# Designing a nanobody against small nuclear ribonucleoprotein F

The target is small nuclear ribonucleoprotein F, one of the Sm proteins in the core of spliceosomal particles.

Target sequence: MSLPLNPKPFLNGLTGKPVMVKLKWGMEYKDYLVSVDGYMNMQLANTEEYIDGALSGHLGEVLIRCNNVLYIRGVEEEEEDGEMKE

Starting nanobody: QVQLVESGGGLVQAGGSLRLSCAASERTFSTYNMGWFRQAPGKEREFVAAINYNGGATDYADSVKGRFTISRDNNKNTISLQMNSLKPEDTAVYYCAALNRRRIGLDGDDADHWGQGTQVTVSS

Backbone model:
């Protein structure tokens, strides 16, 4: 789920896939991970904001400097989601 | 346009308590997540606590967990930081901050707007 010391290899595996990004301030952002730049800024294009597991809003493009991220996890999609979702 | 006004700082003995407040407009609270940061002499400003724009989630720096509580008072349009079991190392200027929900931590600054700060001094 999270990589506490070095997030780069974990992020490489998630680029282009849907993710849920948990911030240190308790918000979660859901979208495809578009890119991670050389300053460890993450780009999300059509982001949904979640608070306590509930959709709070649609933010569009979101840019997050990685030092504000508590953890990132992959999110199942329809193609992959069909294997696990009930 | 965004104005953040801190209050409640002062001198307190170790083991004591203080409650800081930050006043802002209702529009500011509905637009931004809010936080407290602090800066001790000779050190960089560091994160202390944050509360999201609707008050549903909070977070704290490890150094203050269990001692500090951030809260929101919608009737007064304030956020507060209750600081208990204060230590000399908590001595700092405490800043209220408005945290951007779309551009998080960019431009090398943790927040879009900062208050002017309130001094907290904890004597031994």
């Amino acid at each position: 789920m999270s990589l506490p010391l070095n997030p780069k290899p974990f992020l490489n595996g998630l680029t282009g896939k849907p993710v849920m990004v948990k911030l240190k301030w308790g918000m979660e952002y859901k979208d495809y991970l578009v890119s991670v730049d050389g300053y460890m800024n993450m780009q999300l294009a059509n982001t949904e904001e979640y608070i306590d597991g509930a959709l709070s809003g649609h933010l569009g493009e979101v840019l997050i400097r990685c030092n504000n991220v508590l953890y990132i996890r992959g999110v199942e999609e329809e193609e992959e989601d069909g294997e696990m979702k009930e | 346009q965004v104005q953040l006004v801190e209050s409640g700082g002062g001198l307190v003995q170790a083991g004591g308590s203080l409650r800081l407040s930050c006043a802002a407009s209702e529009r500011t609270f509905s637009t931004y997540n809010m936080g407290w940061f602090r800066q001790a002499p000779g050190k960089e400003r560091e994160f202390v606590a944050a509360i999201n724009y609707n008050g549903g989630a909070t977070d704290y720096a490890d150094s203050v967990k269990g001692r500090f509580t951030i809260s929101r008072d919608n009737n007064k349009n304030t956020i507060s930081l209750q600081m208990n079991s204060l230590k000399p190392e908590d001595t700092a200027v405490y800043y209220c901050a408005a945290l951007n929900r779309r551009r998080i931590g960019l431009d090398g600054d943790d927040a879009d707007h900062w208050g002017q700060g309130t001094q907290v001094t904890v004597s031994s």

The site is mostly strand: target Leu23, Met27, Tyr29, Glu49, Ile51, Leu59 and Val62 through Arg65, flanked by Trp25 in a loop and Asn67 and Asn68 in a helix. Numbering is sequential along each chain, without antibody conventions. Every structure and binding outcome here comes from computation, and none from experiment.

## 1. Tyrosine for Asn52, valine for Ala57

In CDR2, binder Asn52 packs against target Met27 and Ile51, while Ala57 grazes target Asp52. With tyrosine and valine in their places, the interface is predicted to bind far worse. No reliable pose emerges. Both side chains grow, so crowding is a possibility.

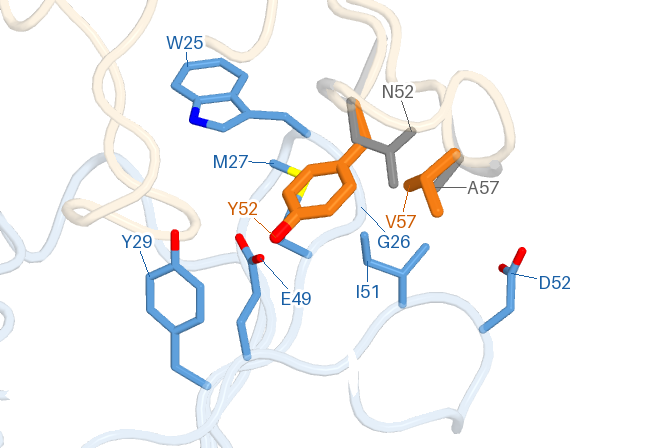
Tyr52 and Val57, laid onto the earlier pose near target Met27, Ile51 and Asp52, with old side chains gray, new ones orange and target residues blue. Throughout, dashed lines are the polar contacts of just the one model drawn; the text follows the consensus of the predictions, so the two can differ.

## 2. Tyrosine for Asp59, valine for Arg102

Binder Asp59 rests on target Trp25. Arg102, in CDR3, lies against target Leu59, hydrogen-bonds to its backbone and pairs main chains with Leu63. Honestly, the tyrosine and valine mutant looks like a step backward in the model. Its placement is uncertain, but valine presumably lacks arginine's reach to Leu59.

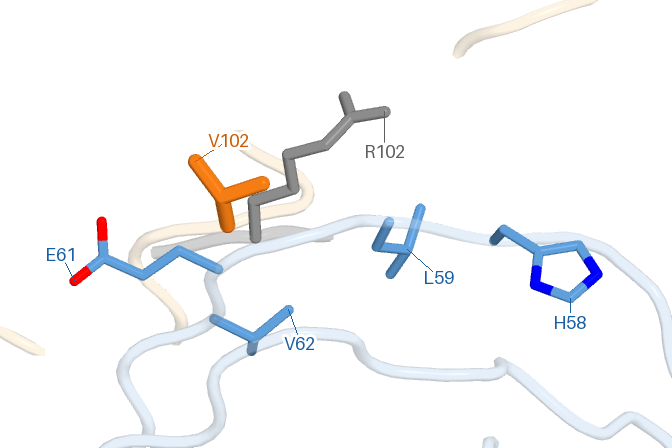
Valine in place of Arg102, near target Leu59 and Val62.

## 3. Isoleucine for Asn54, tyrosine for Arg102

Binder Asn54, which only brushes target Ile51, becomes isoleucine, and Arg102 beside target Leu59 becomes tyrosine. Predicted affinity decreases, and the pose is unresolved. A rigid ring may be a poor substitute for a flexible hydrogen-bond donor, though Ile54 could contribute too.

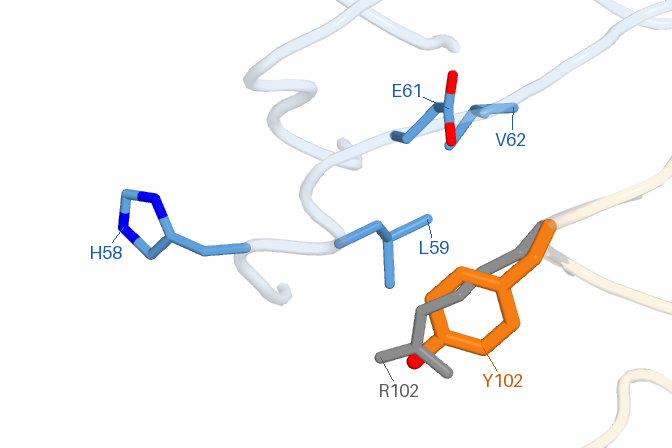
Tyrosine in place of Arg102, near target Leu59 and Val62.

## 4. Arginine for Tyr53, tyrosine for Arg101

Binder Tyr53 skims target Glu49 and Ser56. Arg101 forms a salt bridge with Glu49 and a backbone hydrogen bond to target Tyr29. Exchanging the two residue types likely makes a far looser binder, with no convincing pose. A positive charge at 53 apparently cannot stand in for the one at 101.

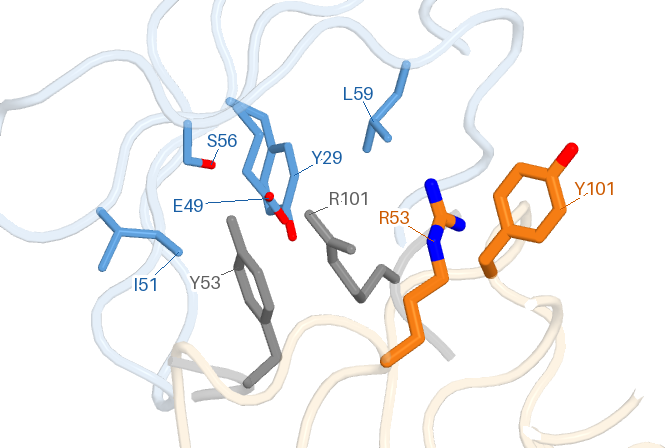
Tyr101 and Arg53, near target Tyr29, Glu49 and Ser56.

## 5. Phenylalanine for Arg102, glutamine for Gly105

Binder Arg102 holds target Leu59, and Gly105 lightly contacts target Arg65 and Asn68. Under phenylalanine and glutamine, modelled binding is worse and the nanobody finds no settled position. Phenylalanine has no side-chain hydrogen-bond donor, and losing glycine may also constrain the loop.

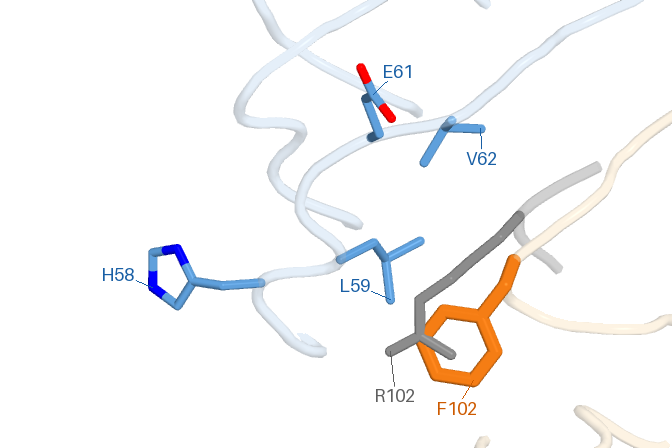
Phenylalanine in place of Arg102, near target Leu59 and Val62.

## 6. Serine for Asp59, glutamine for Gly108

Binder Asp59 packs against target Trp25, while Gly108 sits at the fringe of target Arg65. The serine and glutamine variant, set against the working design, is predicted to be weaker. Without a dependable pose, I cannot separate lost Trp25 packing from a stiffer CDR3.

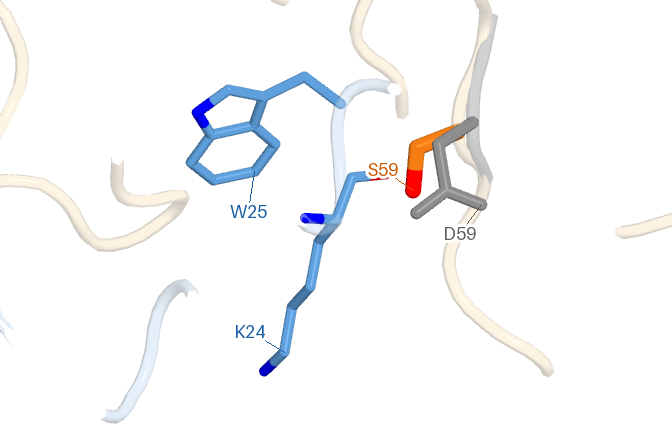
Serine in place of Asp59, laid onto the earlier pose near target Lys24 and Trp25.

## 7. Isoleucine for Asp59, methionine for Arg101

Hydrophobic residues replace binder Asp59, on target Trp25, and Arg101, the partner of target Glu49. The computed interface binds far worse, and no pose can be trusted. Methionine keeps much of arginine's length without its charge, which again suggests the salt bridge matters.

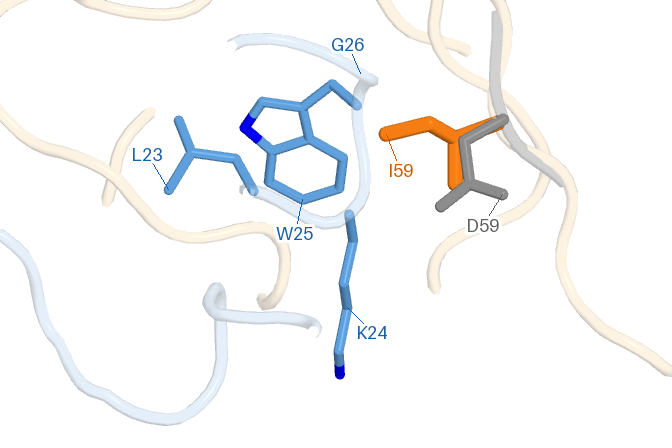
Isoleucine in place of Asp59, laid onto the earlier pose near target Lys24 and Trp25.

## 8. Arginine for Tyr53, valine for Arg101

Binder Tyr53, marginally touching target Glu49 and Ser56, again becomes arginine, while the salt-bridging Arg101 becomes valine. This mutant looks like a long step backward in the prediction, and its pose is undefined. Aromatic, flexible and branched replacements at 101 now share that outcome, although each comes with a second mutation.

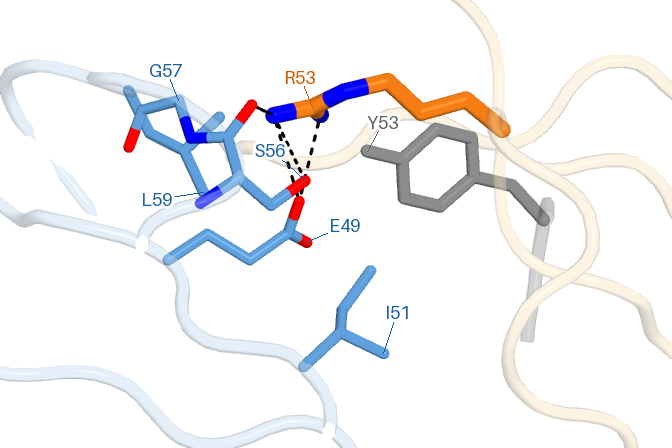
Arginine in place of Tyr53, near target Glu49, Ile51 and Ser56.

## 9. Phenylalanine for Tyr53, threonine for Ile104

Binder Tyr53, at the edge of the site, loses its hydroxyl. Threonine replaces Ile104, which nestles among target Leu23, Tyr29, Ile64 and Asn68 and pairs backbones with Leu63 and Arg65. Expected affinity falls, with no clear pose. A smaller, polar residue probably underfills this largely hydrophobic pocket.

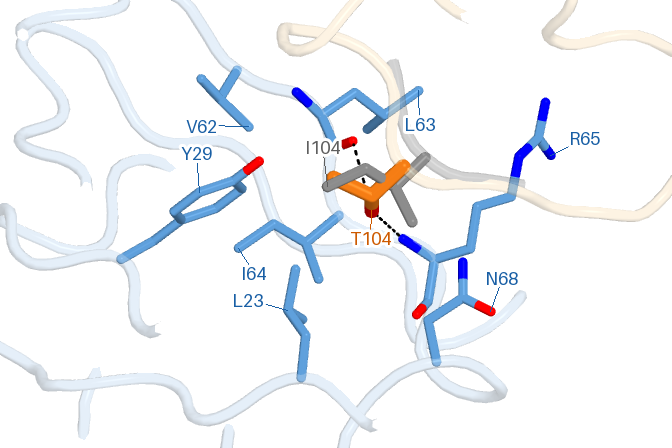
Threonine in place of Ile104, near target Leu23, Tyr29, Ile64 and Asn68.

## 10. Isoleucine for Asn54, tryptophan for Arg103

Binder Asn54 and Arg103 make only glancing contact, with target Ile51 and Leu63 respectively. Isoleucine and tryptophan here likely make the nanobody far looser, and the model cannot place it confidently. Such faint contacts do not explain so large a loss.

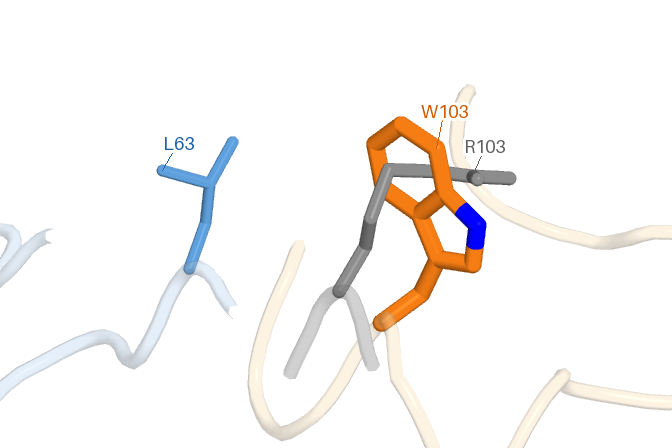
Tryptophan in place of Arg103, near target Leu63.

## 11. Tyrosine for Asn52, tryptophan for Leu99

Binder Asn52 lies against target Met27 and Ile51, and Leu99 against target Trp25. With both enlarged to aromatics, predicted binding is far worse, without a stable pose. Both Tyr52 variants fare similarly, hinting at limited room, though neither isolates that mutation.

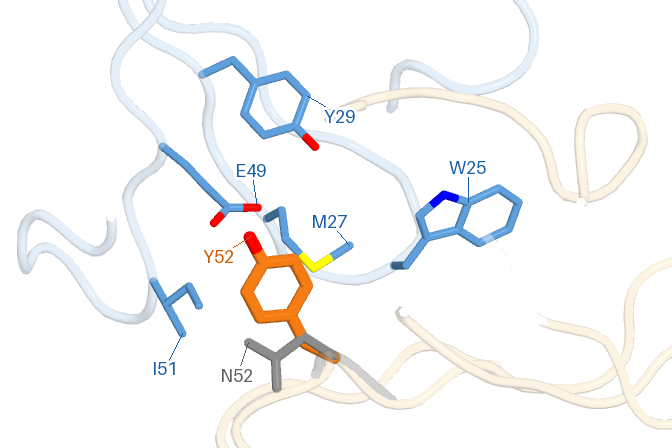
Tyrosine in place of Asn52, laid onto the earlier pose near target Trp25, Met27 and Ile51.

## 12. Methionine for Asp59, tryptophan for Arg102

Methionine replaces binder Asp59 on target Trp25, and tryptophan replaces Arg102 on target Leu59. The variant is computed to be weaker than the working design, which is still the starting nanobody. The pose is again uncertain, but extra hydrophobic surface seems not to compensate for the polar groups removed.

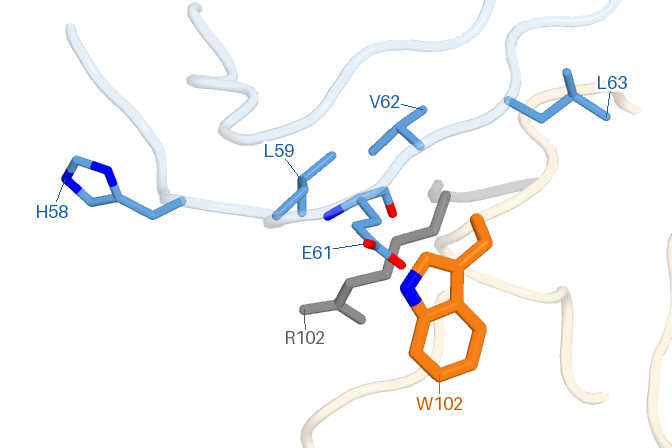
Tryptophan in place of Arg102, near target Leu59, Val62 and Leu63.

## 13. Asparagine for Ala50, serine for Asn100

Binder Ala50 packs against target Trp25, whereas Asn100 has no persistent contact. With asparagine and serine, the interface is predicted to bind better, and both mutations enter the working design.

The pose shifts. Asn50 keeps the Trp25 contact, and Ser100 remains unengaged. Binder Asn52 leaves target Met27 and Ile51 to pack against Trp25 and hydrogen-bond to its backbone. Binder Tyr53 meets target Gly26, while framework Phe47 loses Trp25. I suspect the gain comes from reseating CDR2 around the tryptophan, but neither mutation can be credited alone.

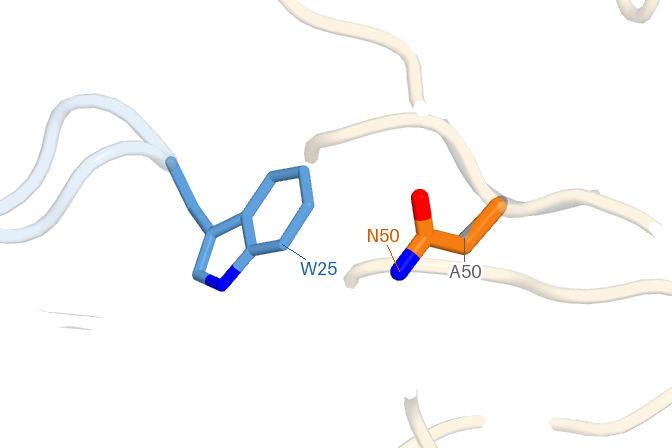
Asparagine in place of Ala50 beside target Trp25, with the old binder laid onto the new pose.

## 14. Tyrosine for Ile104, glycine for Asp109

Binder Ile104 now packs against target Leu23, Ile64 and Asn68, with backbone hydrogen bonds to Leu63, Arg65 and Asn68. Asp109 has no lasting contact. In the model, the tyrosine and glycine mutant looks like a large improvement, and both mutations are carried forward.

Tyr104 keeps that packing and the Leu63 and Arg65 pairing, though not the bond to Asn68. It also reaches target Trp25 and Tyr29, hydrogen-bonding to the latter. Binder Leu106 gains a backbone hydrogen bond to target Asn67, while Tyr53 lets go of target Gly26 and Asp52, and Arg101 of target Leu59. The ring plausibly fills a pocket that isoleucine and threonine leave partly empty. Gly109 makes no steady contact, but could help through loop flexibility.

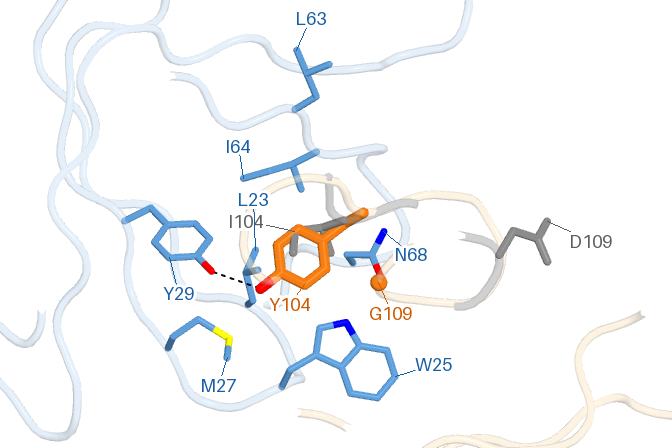
The Tyr104 and Gly109 mutations, with target Leu23, Trp25, Tyr29, Ile64 and Asn68.

## 15. Threonine for Asn33, isoleucine for Leu106

Binder Asn33, in CDR1, grazes target Trp25 and Met27. Leu106 packs against target Arg65 and bonds through its backbone to Asn67. With threonine and isoleucine, predicted affinity drops sharply.

The pose shifts, and Thr33 stays peripheral. Ile106 retains Arg65 but loses the Asn67 bond, while binder Arg101 regains target Leu59. Branching so near the main chain may distort CDR3, although Thr33 could share the responsibility.

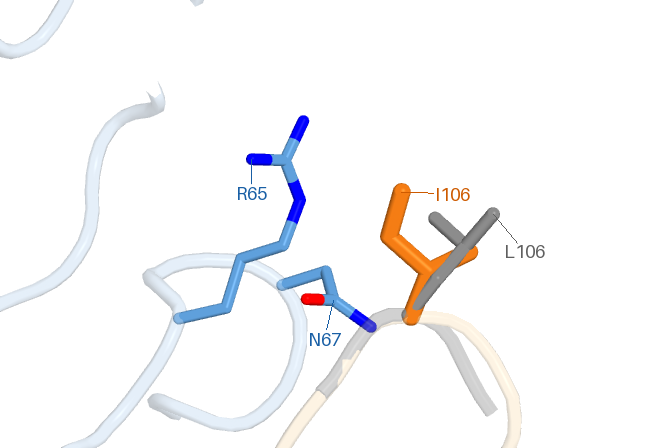
Isoleucine in place of Leu106, near target Arg65 and Asn67.

## 16. Phenylalanine for Arg101, threonine for Arg102

Binder Arg101 still engages target Glu49 and Tyr29. Arg102 now lies across target Leu59 and Val62, pairing backbones with Leu63. Phenylalanine and threonine here likely give a far looser binder, with no credible pose. Losing both the salt bridge and a long packing side chain is a reasonable explanation.

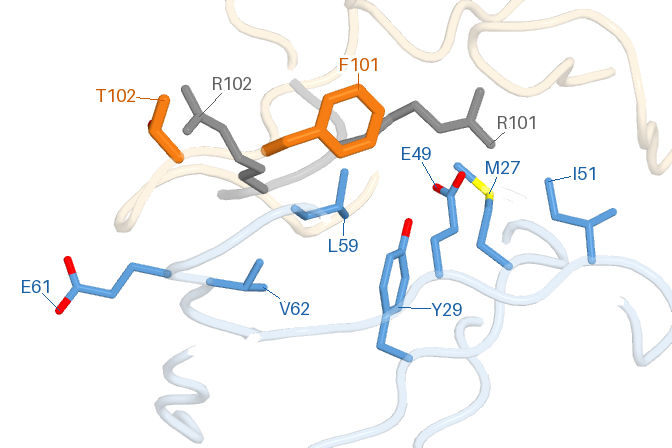
Phe101 and Thr102, near target Tyr29, Glu49, Leu59 and Val62.

## 17. Valine for Arg102, leucine for Tyr104

Valine shortens binder Arg102 on target Leu59 and Val62, and leucine replaces Tyr104 in the pocket by target Trp25 and Tyr29. Modelled binding is far worse, and the pose is indeterminate. Leucine offers neither ring nor hydroxyl, which fits a preference for tyrosine, but Val102 also accompanies a loss in design 2.

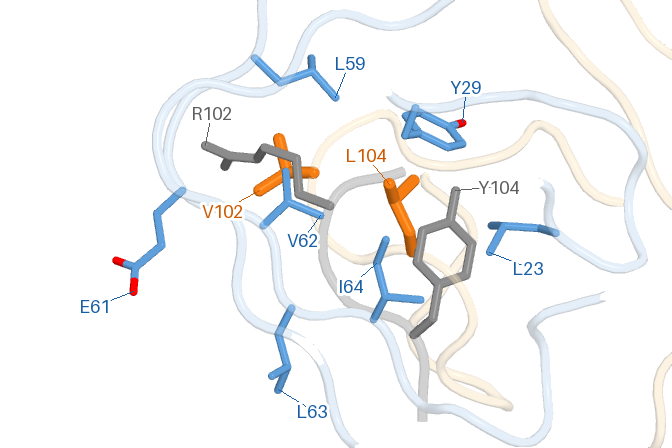
Leu104 and Val102, near target Leu23, Tyr29, Leu59 and Val62.

## What the target favors

Design 14 is the best overall, carrying Asn50, Ser100, Tyr104 and Gly109. It is predicted to bind far better than the start, with moderate confidence in its interface.

Final nanobody: QVQLVESGGGLVQAGGSLRLSCAASERTFSTYNMGWFRQAPGKEREFVANINYNGGATDYADSVKGRFTISRDNNKNTISLQMNSLKPEDTAVYYCAALSRRRYGLDGGDADHWGQGTQVTVSS

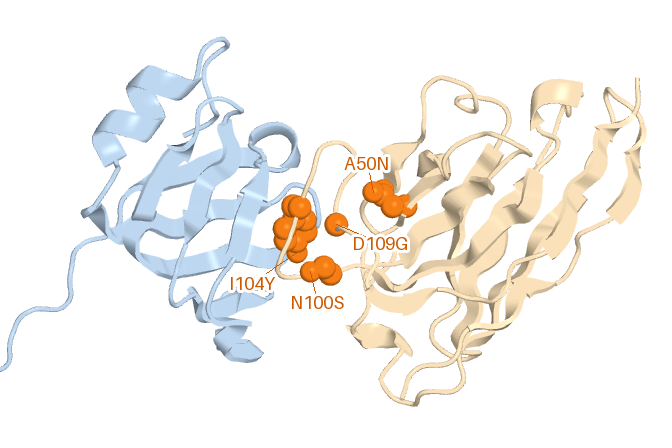
The final complex, with the target pale blue, the binder pale orange and side chains that differ from the start as orange spheres.

The predictions favor a CDR3 that pairs its backbone with target Leu63 and Arg65, continuing through binder Gly105 and Leu106 to target Asn68 and Asn67. At binder position 104, they favor tyrosine, whose ring fits among target Leu23, Trp25, Tyr29 and Ile64 while it hydrogen-bonds to Tyr29. Binder Arg101 supplies the charge for target Glu49, and Arg102 the length to cover Leu59 and Val62. In CDR2, compact Asn50, Asn52, Ala57 and Asp59 surround target Trp25, while Tyr53 rests on target Met27 and Ile51.

Since mutations always come in pairs, individual preferences remain inferences. On the binder, the predictions argue against replacing Arg101, Arg102 or Asp59, putting a bulky ring at 52, shrinking 104, or placing isoleucine at 106.